The target is Peptidase M15A.

Target sequence: MSHAAAGDWRQGLLLRDRFIHLKRPQSKEEIEVCYWRHGLGWDVKGYLAACHLMRDVKFDRQHQIDPVLLDTLYIMQHWLKAYGLPHEIQILSGYRTPEHNAKLEGAAKNSMHLQGRAADVHIPGMAPGVLSNMAKMIGIGGVGLYQDRGFIHVDTGPVRAWQSKKRKG

Starting minibinder sequence: DLKKLVKKILKIAKKYLKAKKNGDPDAKKYADEFTELFKELLLNNKDGDELDFISDETLIYLFKIMFDILFEFRQ

Predicted structure:
């Protein structure tokens, strides 16, 4: 149980075997795994598969992924799937090595990606603004909306939200 | 149009919450109506800006109700 202080709906969704389906476009990898078994705890093989998928692909380096981040993605996907909405989570960025992060413009905020606590994601068929508001409702950590680039950032740090400015021609 | 749809969704949300609080069996009916209409709203926003007239606070409120419905009727 990773979110004991969440509202009633979060606890209800988390008291289950937690399956997650993730794609990594960068590496063309895809997993569908159970990372938590209700009554038994973590499924180590599923958790490690998620860590591998969310690794720094550029530098081929893994890090422990905060299980609470997986819970956030699971809640989003479970809800969308339950209502027959598009729910294919594509991980655009997960863990970043310090070297990788230092080379990215705009990554200066003690990035949660350095700690395995953040993911940049999109879901084809779902507007980033809609996903951003869903993640804010879940309320576990930071949520960034990158409308022009078509993705959101979610993390397990302090609850906060921001929006990248749209470019105008 | 989408503004009329949002007004209808908000009215159904109020009916759902009242029915749920009172233990009214119609809560399920209102939950189903809300779900159908909110799903329609979300699917009509494929370009990402058609819902910009709705405040973030309103969308978060609607998601809160939708998540509450999932917990209440889908466990």
């Amino acid at each position: 149980m990773s979110h004991a202080a969440a509202g009633d709906w979060r606890q209800g969704l988390l008291l289950r075997d937690r399956f997650i389906h993730l794609k990594r476009p960068q590496s063309k990898e895809e997993i569908e795994v159970c990372y938590w078994r209700h009554g038994l705890g973590w499924d180590v093989k599923g958790y490690l598969a998620a860590c591998h998928l969310m690794r720094d692909v550029k530098f081929d380096r893994q890090h422990q992924i905060d299980p609470v981040l997986l819970d956030t993605l699971y809640i989003m996907q479970h809800w969308l799937k339950a209502y027959g909405l598009p729910h294919e989570i594509q991980i655009l960025s997960g863990y970043r090595t310090p070297e990788h992060n230092a080379k990215l413009e705009g990554a200066a905020k003690n990035s949660m990606h350095l700690q395995g606590r953040a993911a940049d994601v999109h879901i084809p068929g779902m507007a980033p603004g809609v996903l951003s508001n869903m993640a804010k409702m879940i309320g576990i950590g930071g949520v960034g909306l990158y409308q022009d680039r078509g993705f959101i950032h979610v993390d397990t740090g302090p609850v906060r939200a921001w929006q990248s400015k749209k470019r105008k021609g | 149009d989408l503004k009329k749809l949002v007004k209808k969704i908000l009215k159904i949300a109020k009916k759902y919450l009242k029915a749920k609080k009172n233990g009214d069996p119609d809560a399920k009916k209102y939950a189903d109506e809300f779900t159908e209409l909110f799903k329609e709203l979300l699917l009509n926003n494929k370009d990402g800006d058609e819902l910009d007239f709705i405040s973030d606070e309103t969308l978060i409120y609607l998601f809160k109700i939708m998540f509450d419905i999932l917990f209440e009727f889908r466990q």

All structures and binding outcomes described here are computed, and none is measured.

## Mutant 1: K46P

K46P, in a binder loop, is predicted to impair binding relative to the starting design, which remains the template. The lysine makes no stable contact with the target, and the mutant cannot be placed reliably, so the contacts do not explain the loss.

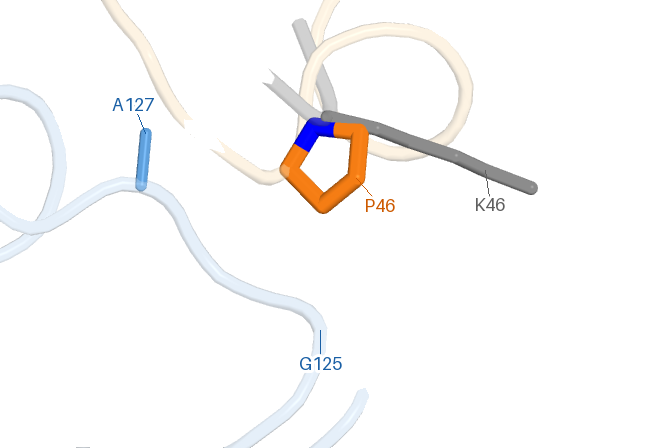
K46P with target G125 and A127 (old side chain gray, new side chain orange, target residues blue). Each close-up shows one of several predicted models, with close polar atoms joined by dashes; the text goes by what most predictions agree on, which may be fewer bonds.

## Mutant 2: L42E

With L42E in binder helix 2, predicted binding is greatly reduced. The leucine rests against target W79 and V130, whereas the mutant has no well-defined binding mode. Burying a carboxylate against these nonpolar side chains is probably costly.

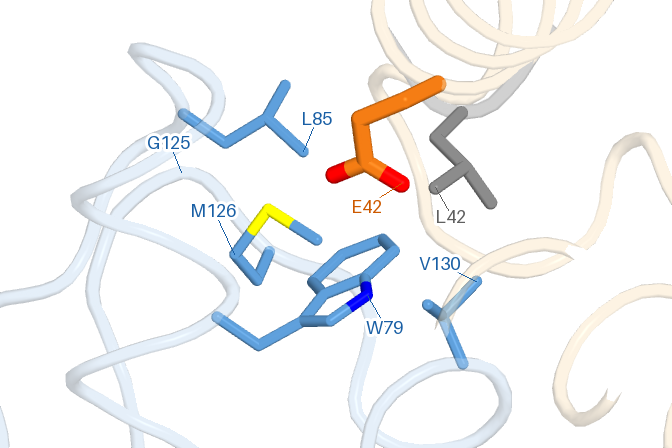
L42E, superimposed on the template's pose, with target W79, L85, M126 and V130.

## Mutant 3: K39R, L43P, F63N

Together, K39R, L43P and F63N are predicted to impair binding severely. In the template, K39 and L43 of helix 2 touch target L85, and K39 hydrogen-bonds to the backbone of target Y83. F63 of helix 3 sits among target W79, V130, N133, M134 and M137. No reliable complex emerges for the mutant. Proline may distort the helix and asparagine removes nonpolar surface, but this mutant cannot separate the three effects.

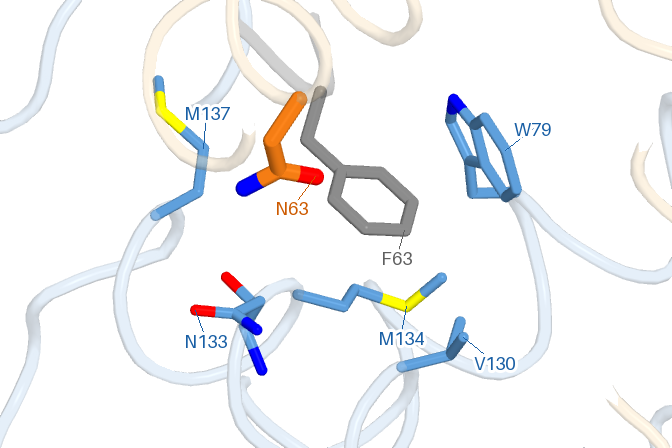
F63N of the triple mutant, overlaid on the template's pose, with target W79, V130, N133, M134 and M137.

## Mutant 4: F63N

F63N alone also sharply reduces predicted binding. The binder's placement again becomes uncertain, so this substitution suffices for a large loss, although that does not show K39R or L43P to be harmless. A small polar amide presumably cannot replace the ring in the hydrophobic patch around target W79 and M134.

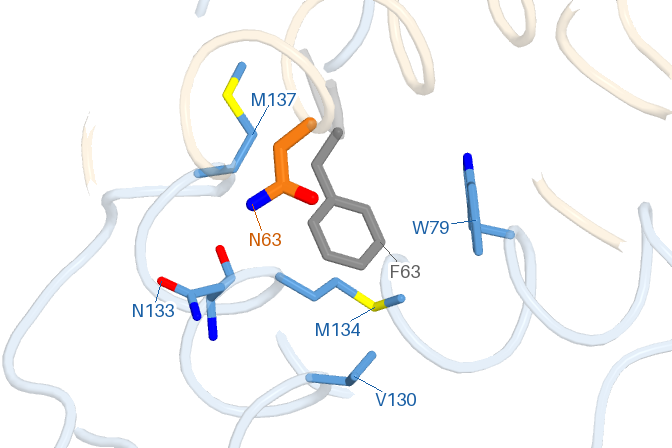
F63N, overlaid on the template's pose, with target W79, V130, N133, M134 and M137.

## Mutant 5: F67E

F67E, one turn further along helix 3, is predicted to impair binding. The phenylalanine lies against target W9, I75, W79, M134 and I138, while the glutamate's contacts cannot be assigned with confidence. This hydrophobic pocket appears to offer little compensation for a buried charge.

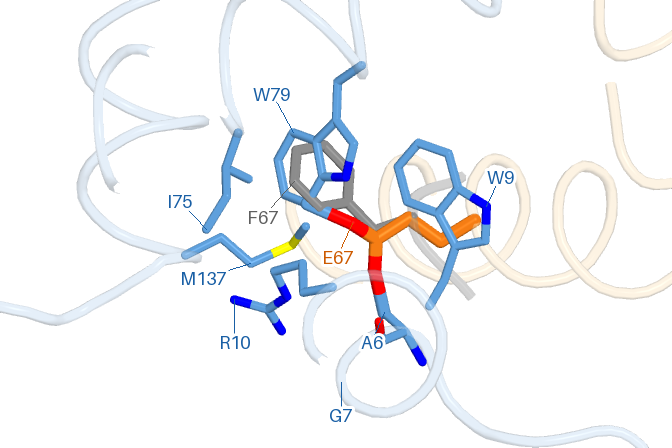
F67E with target W9, I75, W79 and M137.

## Mutant 6: F67D

Predicted binding is also reduced by F67D, again without a dependable bound arrangement. Aspartate brings the same charge on a shorter side chain, and the two results suggest that the pocket by target W9 and W79 needs nonpolar bulk.

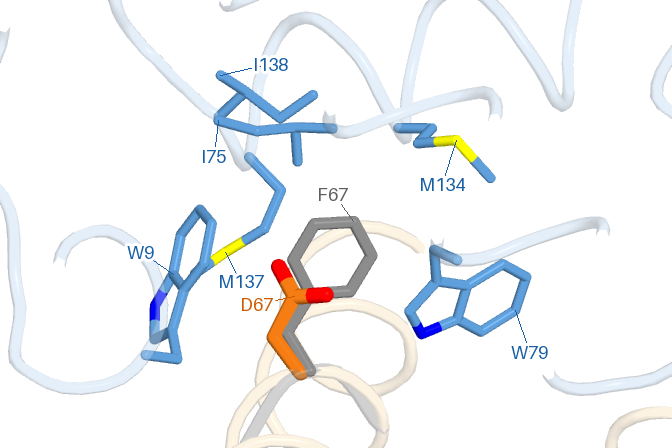
F67D, superimposed on the template's pose, with target W9, I75, W79, M134 and I138.

## Mutant 7: M66L

M66L in helix 3 is predicted to impair binding strongly. The methionine lies against target W79 and Y83, and the mutant is not convincingly docked. Because both residues are hydrophobic, shape is the likelier cause: branched leucine may crowd aromatic rings that flexible methionine can bend around.

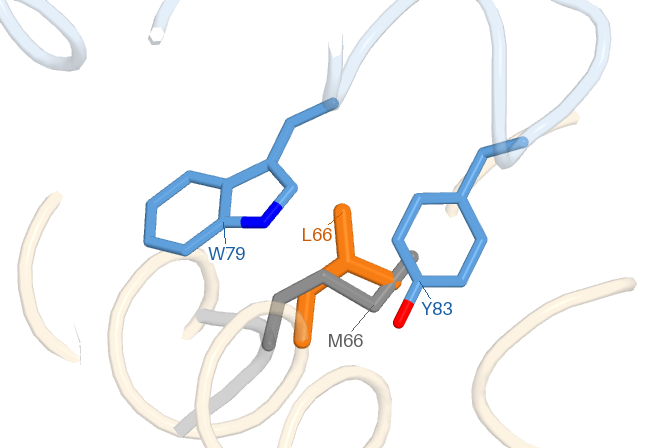
M66L with target W79 and Y83.

## Mutant 8: I60M

Predicted binding falls steeply with I60M in helix 3. The isoleucine contacts target N133, K136 and M137, but the mutant's position on the target is unresolved. A compact, β-branched side chain may fit this target helix better than a long, flexible one.

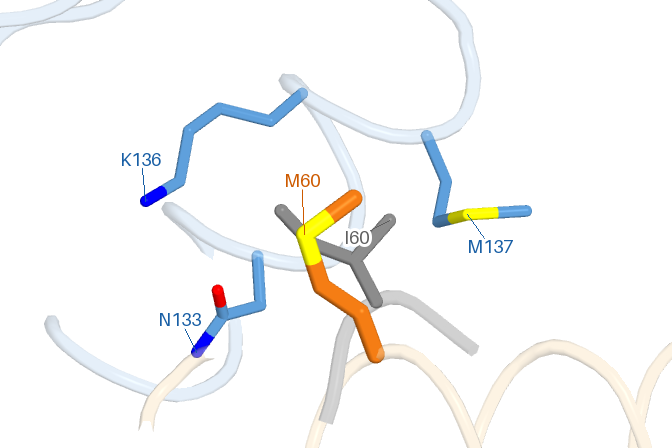
I60M with target N133, K136 and M137.

## Mutant 9: L70P

L70P, late in helix 3, greatly reduces predicted binding. The leucine touches target L13, W79 and Y83, and its backbone hydrogen-bonds to Y83. The mutant yields no trustworthy complex. Proline lacks an amide hydrogen, so it probably disturbs the helix as well as removing packing.

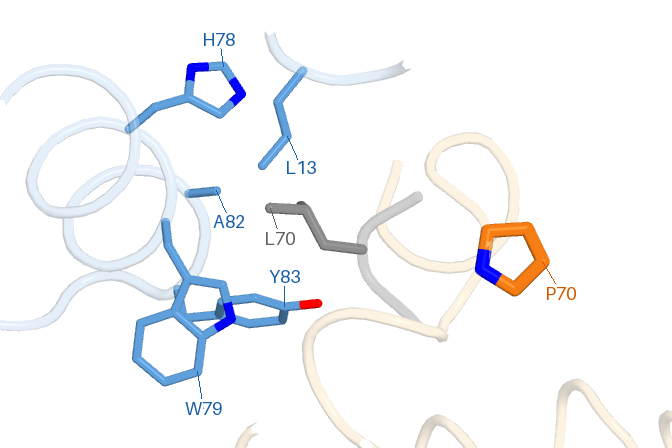
L70P, overlaid on the template's pose, with target L13, W79 and Y83.

## Mutant 10: L42H, D52E, L70I

The combination of L42H, D52E and L70I is predicted to impair binding severely and leaves the binding mode uncertain. Both template leucines contact target W79, whereas loop residue D52 has no consistent partner. Added polarity at 42 or altered branching at 70 could be responsible, but none of the substitutions is tested alone.

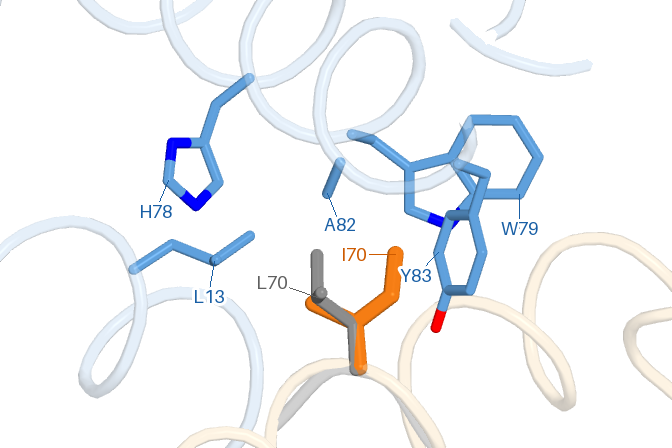
L70I of the triple mutant, superimposed on the template's pose, with target L13, W79 and Y83.

## Mutant 11: L42V

With L42V, predicted binding is reduced, and the starting design is still the template. No reliable contacts are available for the valine, which may be too short to reach target W79 and V130 as leucine does. The loss is milder than with glutamate, consistent with a need for both hydrophobicity and reach.

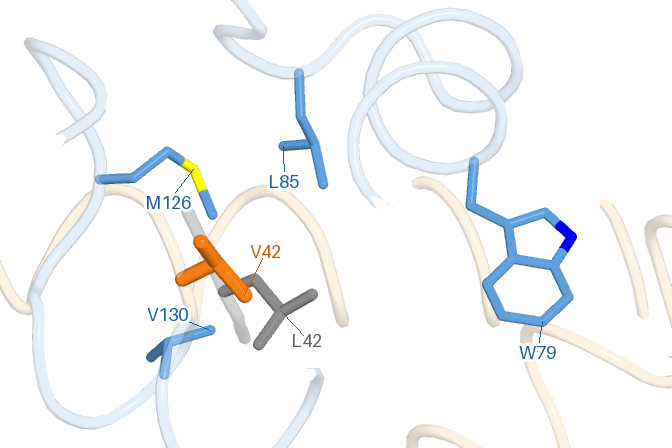
L42V with target W79, L85, M126 and V130.

## Mutant 12: K46P, L59M, R74K

Jointly, K46P, L59M and R74K are predicted to improve binding, and all three enter the template. Unlike the lysine, loop residue P46 touches target G125 and forms a main-chain hydrogen bond with target A127. M59 in helix 3 keeps the contact with target N133. K74, near the C-terminus, retains the hydrogen bond to the backbone of target A82 but no longer rests on Y83.

Elsewhere, binder L43 gains target P86, while binder L42, F63 and F67 lose target W79, M137 and I75, respectively. The new loop contacts may help, but K46P alone is unfavorable, so the gain seems to depend on one or both accompanying substitutions.

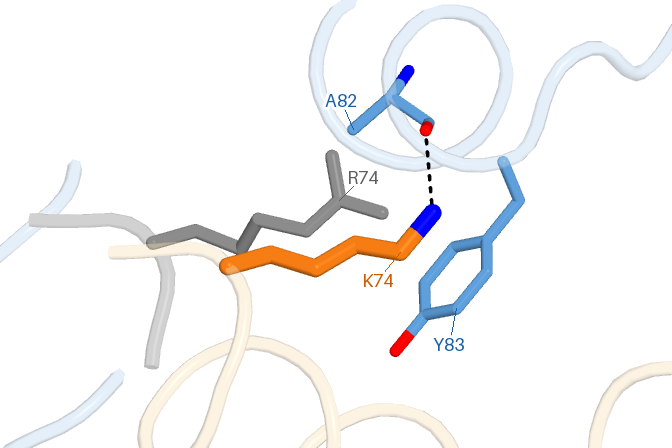
R74K with target A82 and Y83.

## Mutant 13: M66G

M66G greatly improves predicted binding and is carried forward. In the template, M66 leans on target Y83 and hydrogen-bonds to it through the backbone; the G66 backbone bonds to both target W79 and Y83. Binder F38 and L42 now reach target W79, and F63 regains target M137. In exchange, binder L70 loses its contacts with target Y83, and K74 its bond to target A82.

Although glycine usually destabilizes helices, removing the side chain may let the binder settle closer around W79. Limited space would also account for the M66L result on the earlier template.

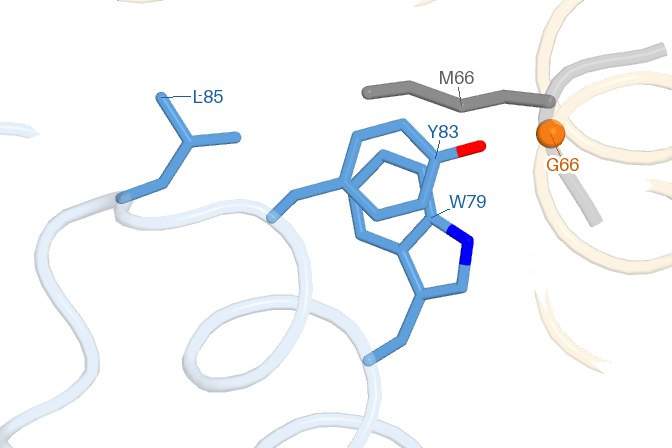
M66G with target W79, Y83 and L85.

## Mutant 14: F71I

F71I, toward the end of helix 3, is predicted to improve binding and joins the template. The ring contacts target D8, W9 and G12, whereas isoleucine meets G12 and L13. Binder Q75 also gains a hydrogen bond to the backbone of target G12 and a contact with target R16. The smaller side chain may allow the binder's C-terminus to approach more closely.

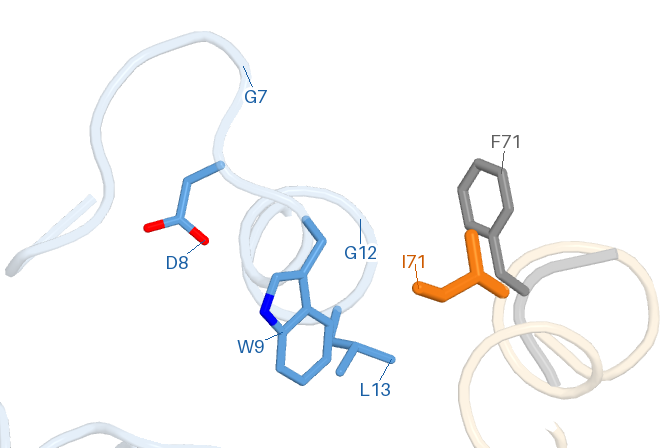
F71I with target D8, W9, G12 and L13.

## Mutant 15: F63I

Predicted binding is essentially unchanged by F63I, so the template keeps phenylalanine. Isoleucine retains target N133 and M134 but gives up W79, V130 and M137. Possibly in compensation, binder M59 reaches target V130, and the backbone of binder D47 hydrogen-bonds to target Q147. Set against F63N on the earlier template, this suggests that hydrophobicity matters more here than aromaticity.

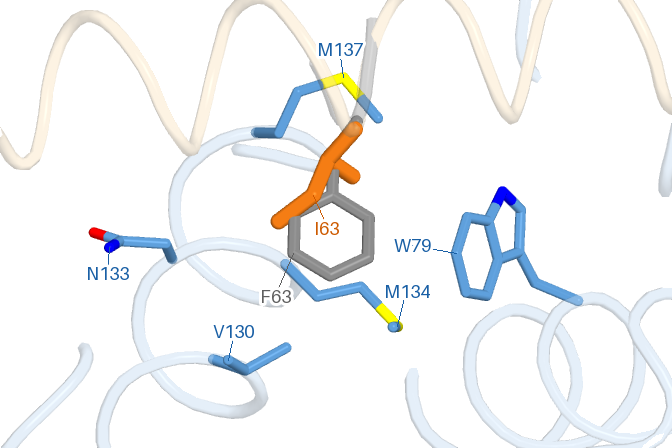
F63I with target W79, V130, N133, M134 and M137.

## Mutant 16: I60V

I60V leaves predicted binding about the same and is not adopted. Valine maintains the contacts with target N133 and M137 and loses that with K136, which seems dispensable. Unlike the methionine tried earlier, it preserves β-branching, which may explain the tolerance.

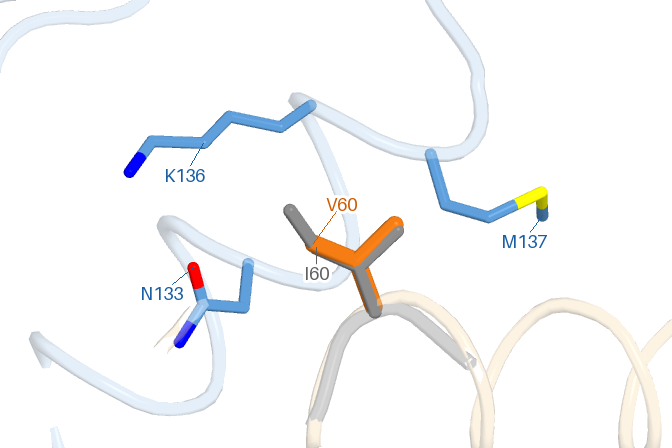
I60V with target N133, K136 and M137.

## Final design and target preferences

The best design is mutant 14, which carries K46P, L59M, M66G, F71I and R74K. Its predicted binding is greatly improved over the start, and its interface is modelled with confidence.

Final sequence: DLKKLVKKILKIAKKYLKAKKNGDPDAKKYADEFTELFKELLLNNPDGDELDFISDETMIYLFKIGFDILIEFKQ

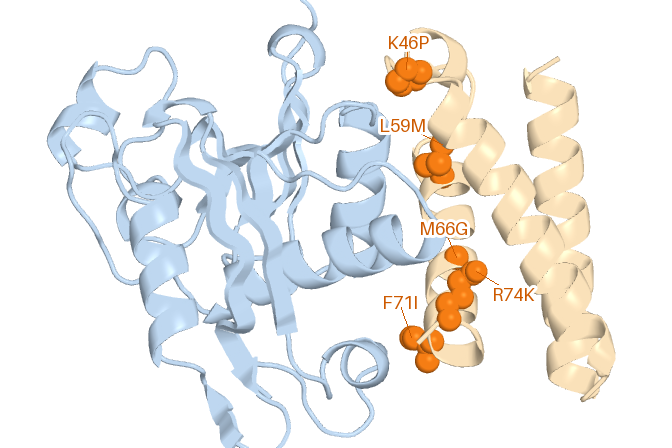
The final complex, with the target pale blue, the binder pale orange and side chains that differ from the start as orange spheres.

The predictions favor a hydrophobic binder face around target W79, carried by L42, F63, F67 and L70. Position 42 favors the reach of leucine, 63 accepts phenylalanine or isoleucine, and 67 and 70 do best with their original nonpolar side chains. Position 60 suits a compact β-branched residue, 66 does best with glycine, and 71 prefers isoleucine to phenylalanine. P46 is favored only alongside M59 and K74.

Polar contacts border this face, from binder D56 to target N133 and K136 and from binder Q75 to target G12, R16 and H78, although neither position is varied. The predictions disfavor acidic residues at 42 or 67, asparagine at 63 and proline at 70. Even the conservative L42V, I60M and M66L reduce predicted binding, so nonpolar side chains apparently must also match the target's shape.